# Mutating a minibinder against an SDR family oxidoreductase

The target is an SDR family oxidoreductase from Mycobacteriales.

Target sequence: NTCAAALPHLVARGGGSLVNISSSAGIKGTPLHVPYTASKHGIVGMTLALANELAAQNIRVNTVHPTGVATGMAPPSMHTLIAEQRPDLVPIFLNALPATLIEASDVSNAVLYLISDESRYVTGLELKVDAGVTIR

Starting minibinder: SRRIYRFDDIVVDVPDDVRVYREGDRVVIETPDGDVVRVREDQILVFSPDGRTRLRVRFEDGDVRVRYN

All structures and binding outcomes here come from prediction rather than experiment.

## E23D

This mutation shortens binder E23, a strand residue with no lasting hold on the target. The mutant ranks about level with the starting design, which remains the baseline. D23 makes no steady contact either, so trimming the side chain while keeping its charge probably matters little.

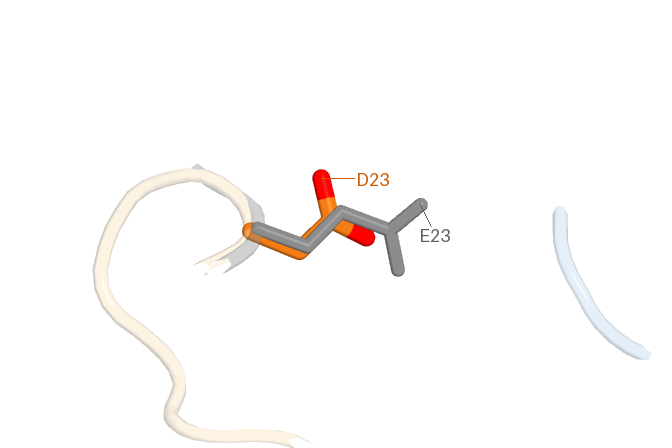
Binder E23D has no target residue near enough to draw; close-ups show old side chains in gray, new ones in orange and target residues in blue. Each close-up shows one of several predicted models, with close polar atoms joined by dashes; a bond that most other predictions lack is treated as absent in the text.

## G34Y

Binder G34, which only grazes target R13, becomes tyrosine. The calculation strongly disfavors the mutant, and it is dropped. No reliable bound arrangement emerges. Glycine has no side chain, so a large ring may not fit in its place.

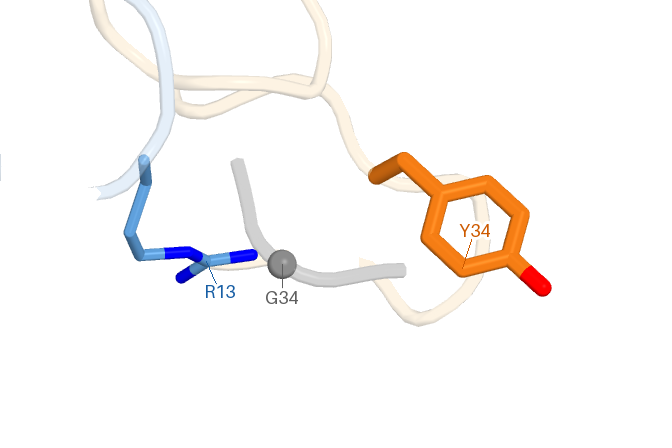
G34Y near target R13, with the mutant laid onto the earlier design's pose.

## D42Q

Binder D42, in a loop, forms a backbone hydrogen bond with target I21. Changing it to glutamine is predicted to diminish binding, so the aspartate stays. Q42 keeps that bond and rests against I21. New hydrogen bonds appear elsewhere, although binder T53 leaves target L112. The contacts offer no clear explanation, but losing a negative charge near target K40 may matter.

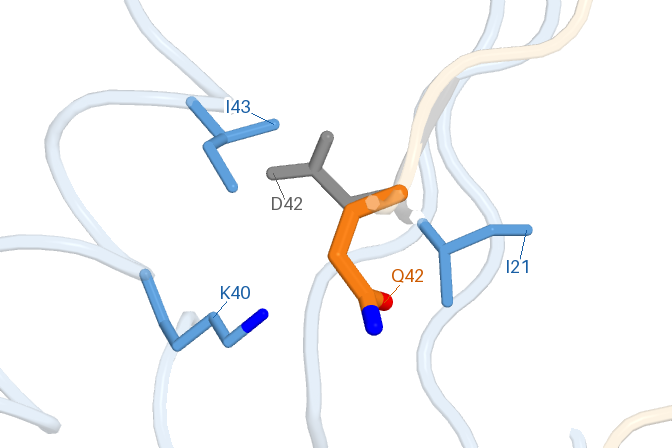
D42Q beside target I21, K40 and I43.

## G34W and R38L

Binder G34 becomes tryptophan, and R38, which brushes target A6, becomes leucine. The pair ranks worse and is discarded. W34 makes a backbone hydrogen bond to target R13, L38 finds no stable partner, and binder T53 loses target L112. Bulk at position 34 is again a suspect, though either mutation could be responsible.

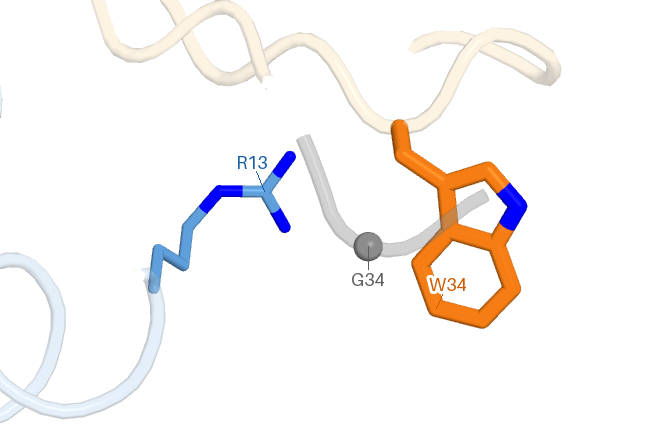
G34W next to target R13.

## R38K, F47L and R58K

Binder R38 and R58, lightly touching target A6 and S108 respectively, both become lysine. Binder F47, nestled against target L7, L10, G15 and I59, becomes leucine. The modelled interface deteriorates sharply, and the baseline stands. The mutant cannot be placed on the target with confidence. F47 has the most contact to lose, but its effect cannot be separated from the others.

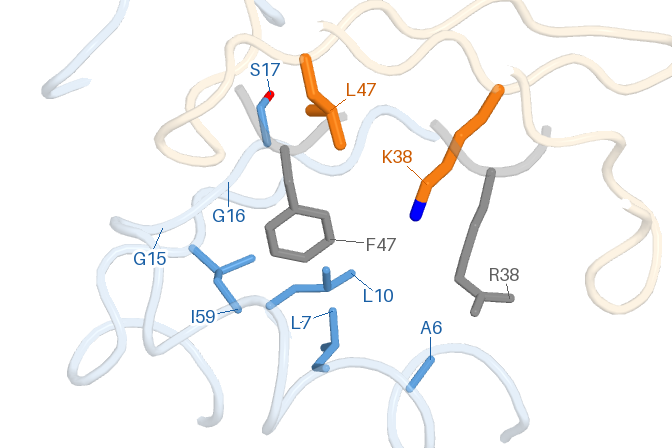
F47L and R38K near target A6, L7, L10 and I59, with the mutant laid onto the earlier pose.

## L45R

Binder L45 lies against target L18, in the stretch where binder and target strands pair. With arginine here, the mutant ranks far worse and is set aside. The prediction yields no trustworthy complex, plausibly because burying a charge against a nonpolar surface is costly.

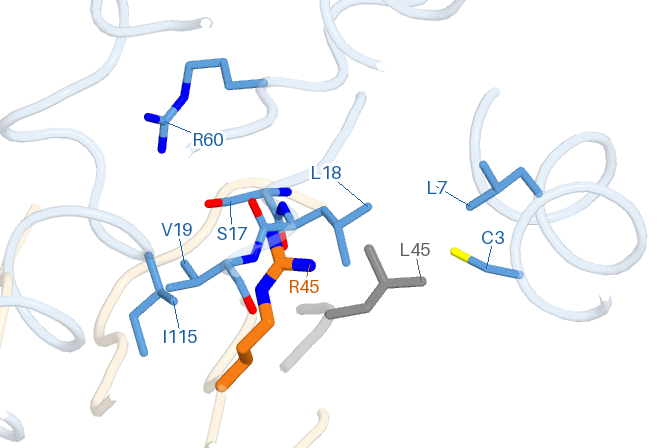
L45R near target L7, L18 and R60, with the mutant laid onto the earlier pose.

## E60Y

Binder E60, a strand residue without a consistent target partner, becomes tyrosine. This is predicted to boost binding greatly, and the mutant becomes the baseline. Y60 settles against target I21, P66, V69 and V107, while binder I44 gains contact with target V19. The likely benefit is that an aromatic ring covers nonpolar surface that glutamate suits poorly.

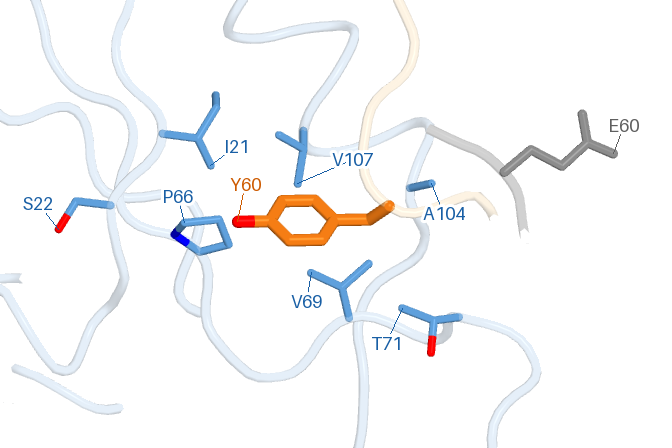
E60Y among target I21, P66, V69 and V107, with the old binder laid onto the new pose.

## L45F, F47N and T53I

Binder L45, against target L18, becomes phenylalanine. Binder F47, now against target L10, G15, G16 and I59, becomes asparagine, and the loop residue T53, against target I115, becomes isoleucine. The calculation favors the trio, and all are carried forward.

F45 spreads across target L10, G16, S17 and L18. N47 hydrogen bonds to the backbone of target G14, and I53 touches target I115 and S116. The new ring may take over the nonpolar role of F47, leaving a polar side chain to meet the glycine loop's exposed backbone. No single mutation can be given the credit.

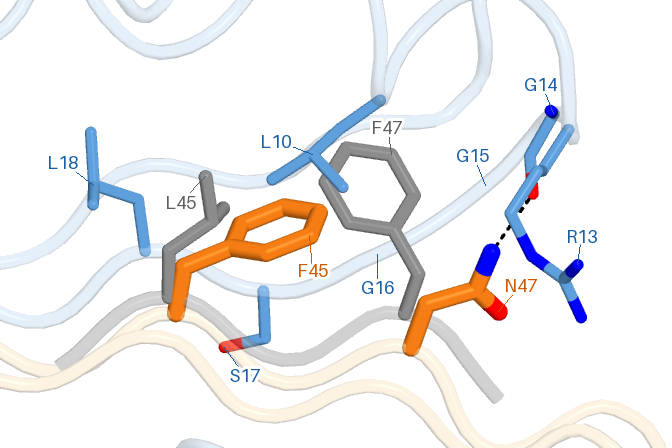
L45F and F47N along target L10 and R13 through L18.

## E23D and R26G

Binder E23, just brushing target H9, becomes aspartate. Binder R26, which touches target T2 and hydrogen bonds to its backbone, becomes glycine. The modelled interface improves, making this the new baseline.

G26 gives up the T2 contact, and D23 only skims target A6 and H9. Elsewhere, binder V36 regains target L10, while binder D42 leans on target I21 and forms a salt bridge with target K40. Removing the long arginine may let the binder seat differently. E23D alone changed little, but that was on an earlier baseline, so the credit remains uncertain.

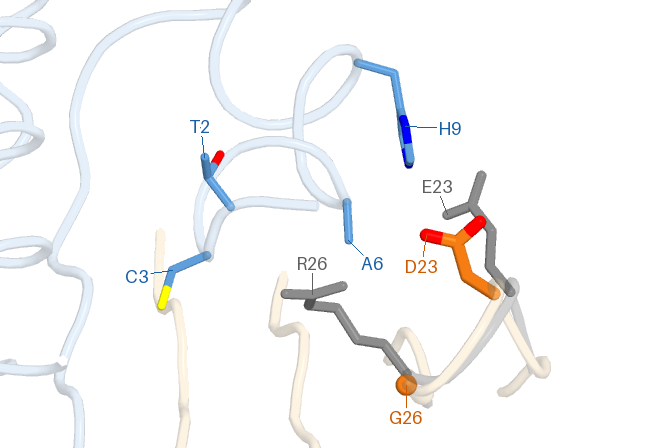
R26G and E23D facing target T2, C3, A6 and H9.

## R56S, R58Q and F59V

These mutations share a binder strand. R56 rests on target S108 and hydrogen bonds to N109, R58 grazes target A104, S105 and S108, and F59 meets target I21. The mutant ranks worse and is not kept. S56 loses its contacts, Q58 stays peripheral, and V59 still reaches I21. Binder V57 also loses target V111, and the salt bridge to target K40 disappears. Smaller side chains may leave this strand less well supported.

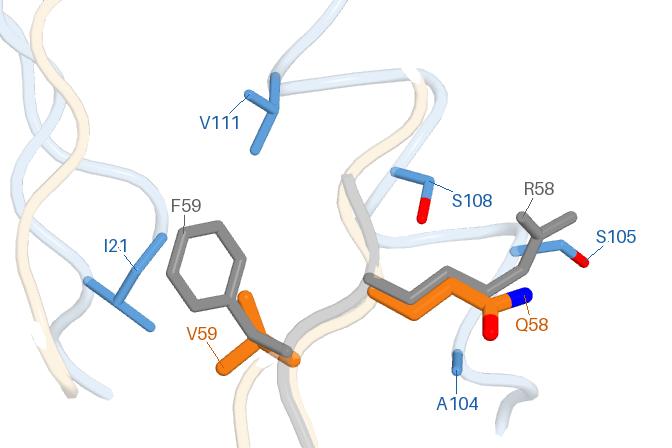
F59V and R58Q near target I21, A104, S108 and V111.

## L55N, R56K and F59I

Binder L55, against target I115, becomes asparagine. Binder R56, at target S108 and N109, becomes lysine, and F59, at target I21, becomes isoleucine. The calculation disfavors the combination, leaving the baseline unchanged. N55 and K56 both disengage, and the backbone hydrogen bond to target S108 passes from binder V57 to I59. The strand seems to slip, perhaps partly because asparagine is a poor partner for nonpolar I115.

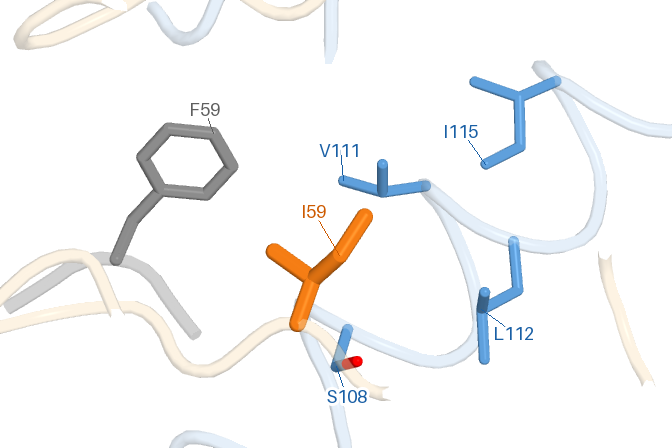
F59I beside target S108, V111, L112 and I115, with the old binder laid onto the new pose.

## R38I, I44F and G51H

Binder R38, now lying across target L7 and L10, becomes isoleucine. Binder I44, backbone-bonded to target V19, becomes phenylalanine, and G51, skimming target D117, becomes histidine. Predicted binding diminishes sharply, and none is retained.

I38 keeps only L10, while H51 hydrogen bonds to D117. F44 preserves its backbone bond and reaches target I21, as binder F59 loses I21 and V57 loses target V111. The added ring may crowd its neighbors, although the other mutations could contribute.

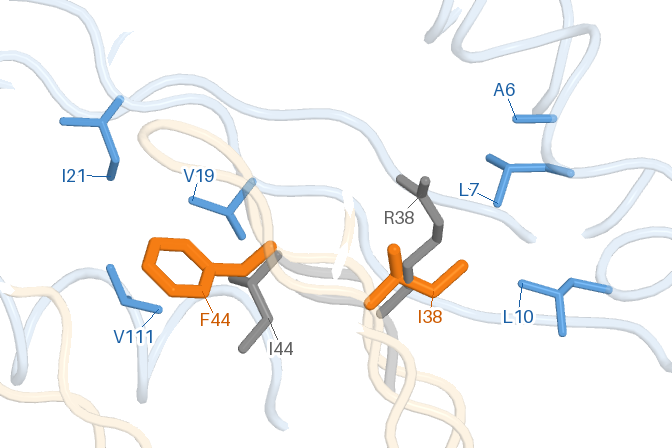
I44F and R38I near target L7, L10, V19, I21 and V111.

## G34D and D42E

Binder G34, at the fringe of target R13, becomes aspartate. Binder D42, engaged with target I21 and K40, becomes glutamate. The ranking is essentially unchanged, so the baseline is kept. D34 still only grazes R13, and E42 preserves the backbone bond, packing and salt bridge. Position 34 apparently tolerates a small side chain, and either acid seems to serve at 42.

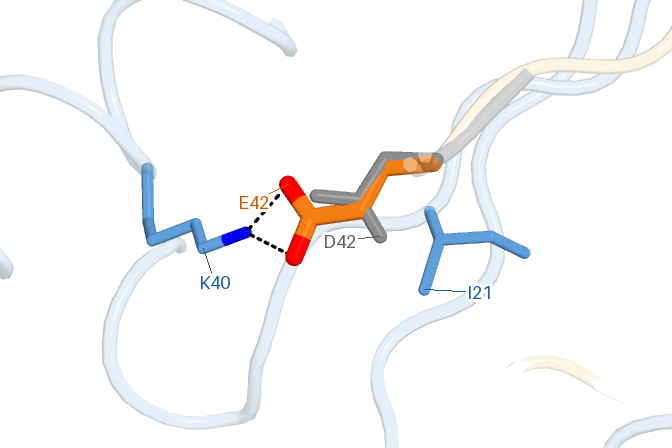
D42E with target I21 and K40.

## R56Y

Tyrosine replaces binder R56, which touches target S108 and hydrogen bonds to N109. The calculation shows no real preference, and the arginine stays. Y56 lies against target S108 and L112, while binder N47 loses a hydrogen bond to target G15. New nonpolar contact may roughly offset the lost polar bonds.

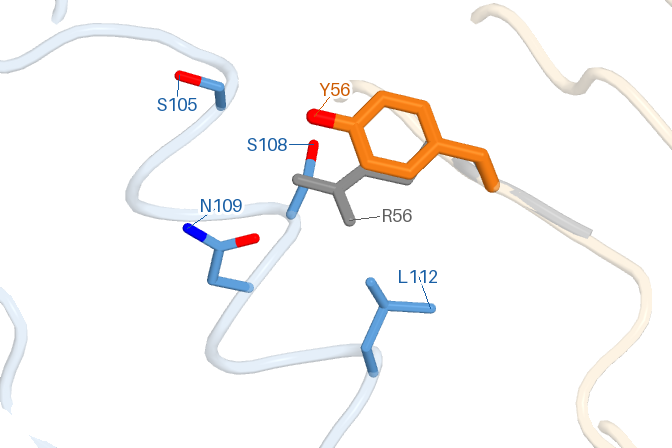
R56Y along target S105, S108, N109 and L112.

## G51Y

Binder G51, a loop residue in faint contact with target D117, becomes tyrosine. The modelled interface deteriorates, and the mutant is dropped. Y51 reaches target I115, but binder D42 loses its salt bridge to target K40, and binder Y60 moves from target A104 to I21 and P66. A ring in this loop may shift the whole binder, or the loop may need glycine's flexibility.

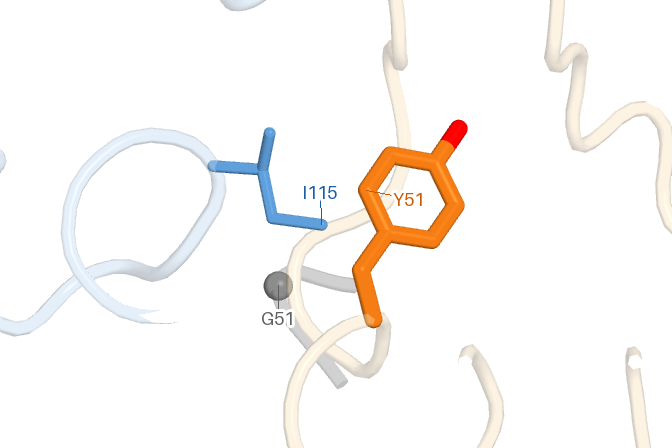
G51Y beside target I115, with the old binder laid onto the new pose.

## R38K, D42S and F45L

Binder R38, on target L7 and L10, becomes lysine. Binder D42, paired with target I21 and K40, becomes serine. Binder F45, spanning target L7, L10 and G16 through L18, reverts to leucine. This mutant ranks worse and is not adopted.

K38 loses touch, S42 keeps only the backbone bond, and L45 covers just L10 and L18. Binder N47 also loses its bond to target G14. The decline probably reflects several weakened contacts together.

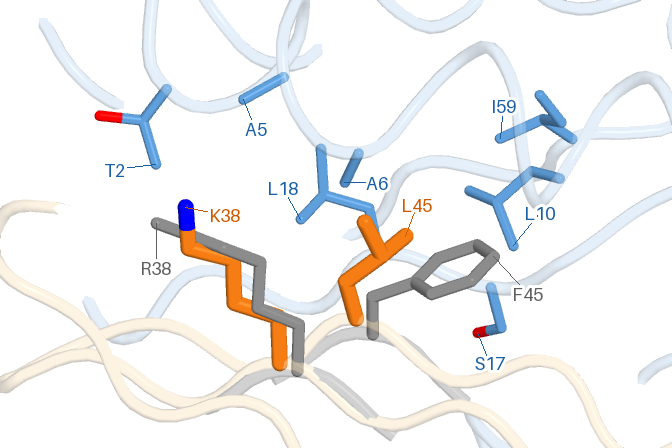
F45L and R38K near target A6, L10, S17, L18 and I59.

## N47L and R56L

Leucine replaces both binder N47, which hydrogen bonds to the backbone of target G14 and G15, and binder R56, which hydrogen bonds to target N109. The pair is heavily disfavored by the calculation, and the baseline holds. L47 touches target L10 and G15, but its side chain cannot hydrogen bond, and L56 has no steady partner. Since R56Y gives up the N109 bond at little cost, the loss may come from position 47 or from leucine failing to pack at 56.

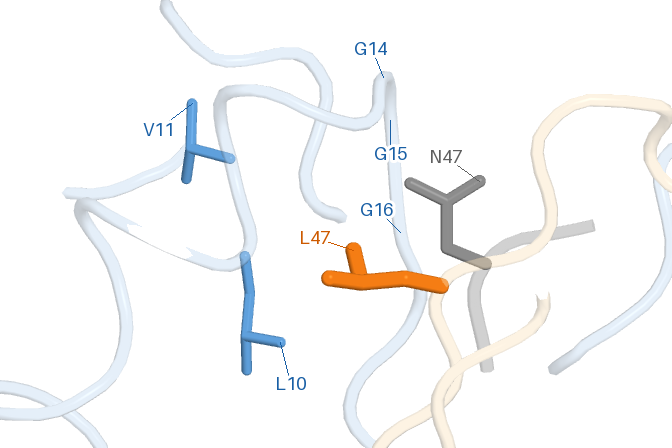
N47L near target L10, V11 and G14 through G16.

## V57M

Binder V57, which makes a backbone hydrogen bond to target S108 and sits against V111, becomes methionine. The mutant ranks far worse and is discarded. M57 keeps both interactions, and little changes elsewhere, so the contacts do not explain the drop. Compact, branched valine may simply suit this strand better than long, flexible methionine.

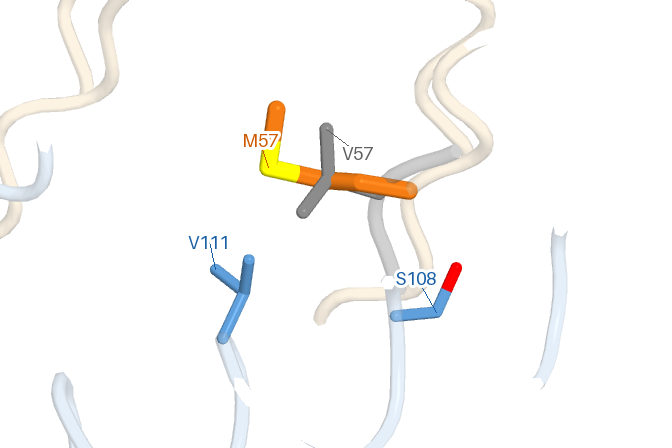
V57M against target S108 and V111.

## What the predictions favor for this target

The best design carries E23D, R26G, L45F, F47N, T53I and E60Y. It ranks far better than the start, with a confidently predicted interface.

Final minibinder: SRRIYRFDDIVVDVPDDVRVYRDGDGVVIETPDGDVVRVREDQIFVNSPDGRIRLRVRFYDGDVRVRYN

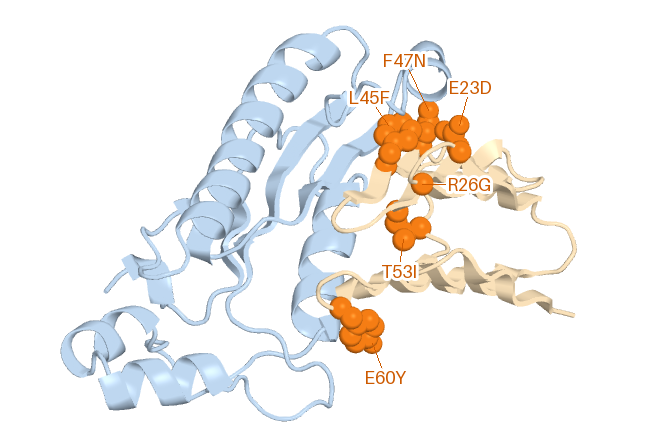
The final complex, with the target in pale blue, the binder in pale orange and the side chains that differ from the start as orange spheres.

The predictions favor a binder whose D42, I44 and V46 pair backbone to backbone with target I21, V19 and S17. Around that pairing, they favor nonpolar cover: F45 over target L7, L10 and L18, I53 and L55 at target I115, compact V57 at target V111, and F59 at target I21. Binder V36 and R38 add cover on target L10. Tyrosine at binder position 60 gives the clearest single gain, although its partners shift between models and it ends up against target A104.

Polar groups are favored at the edges: an acid at binder position 42 for target K40, and asparagine at 47, alongside F45, for the target's glycine loop. Position 56 accepts arginine or tyrosine. The calculations argue against arginine at 45, large rings at 34 or 51, and methionine at 57, even where a larger side chain keeps or adds contacts.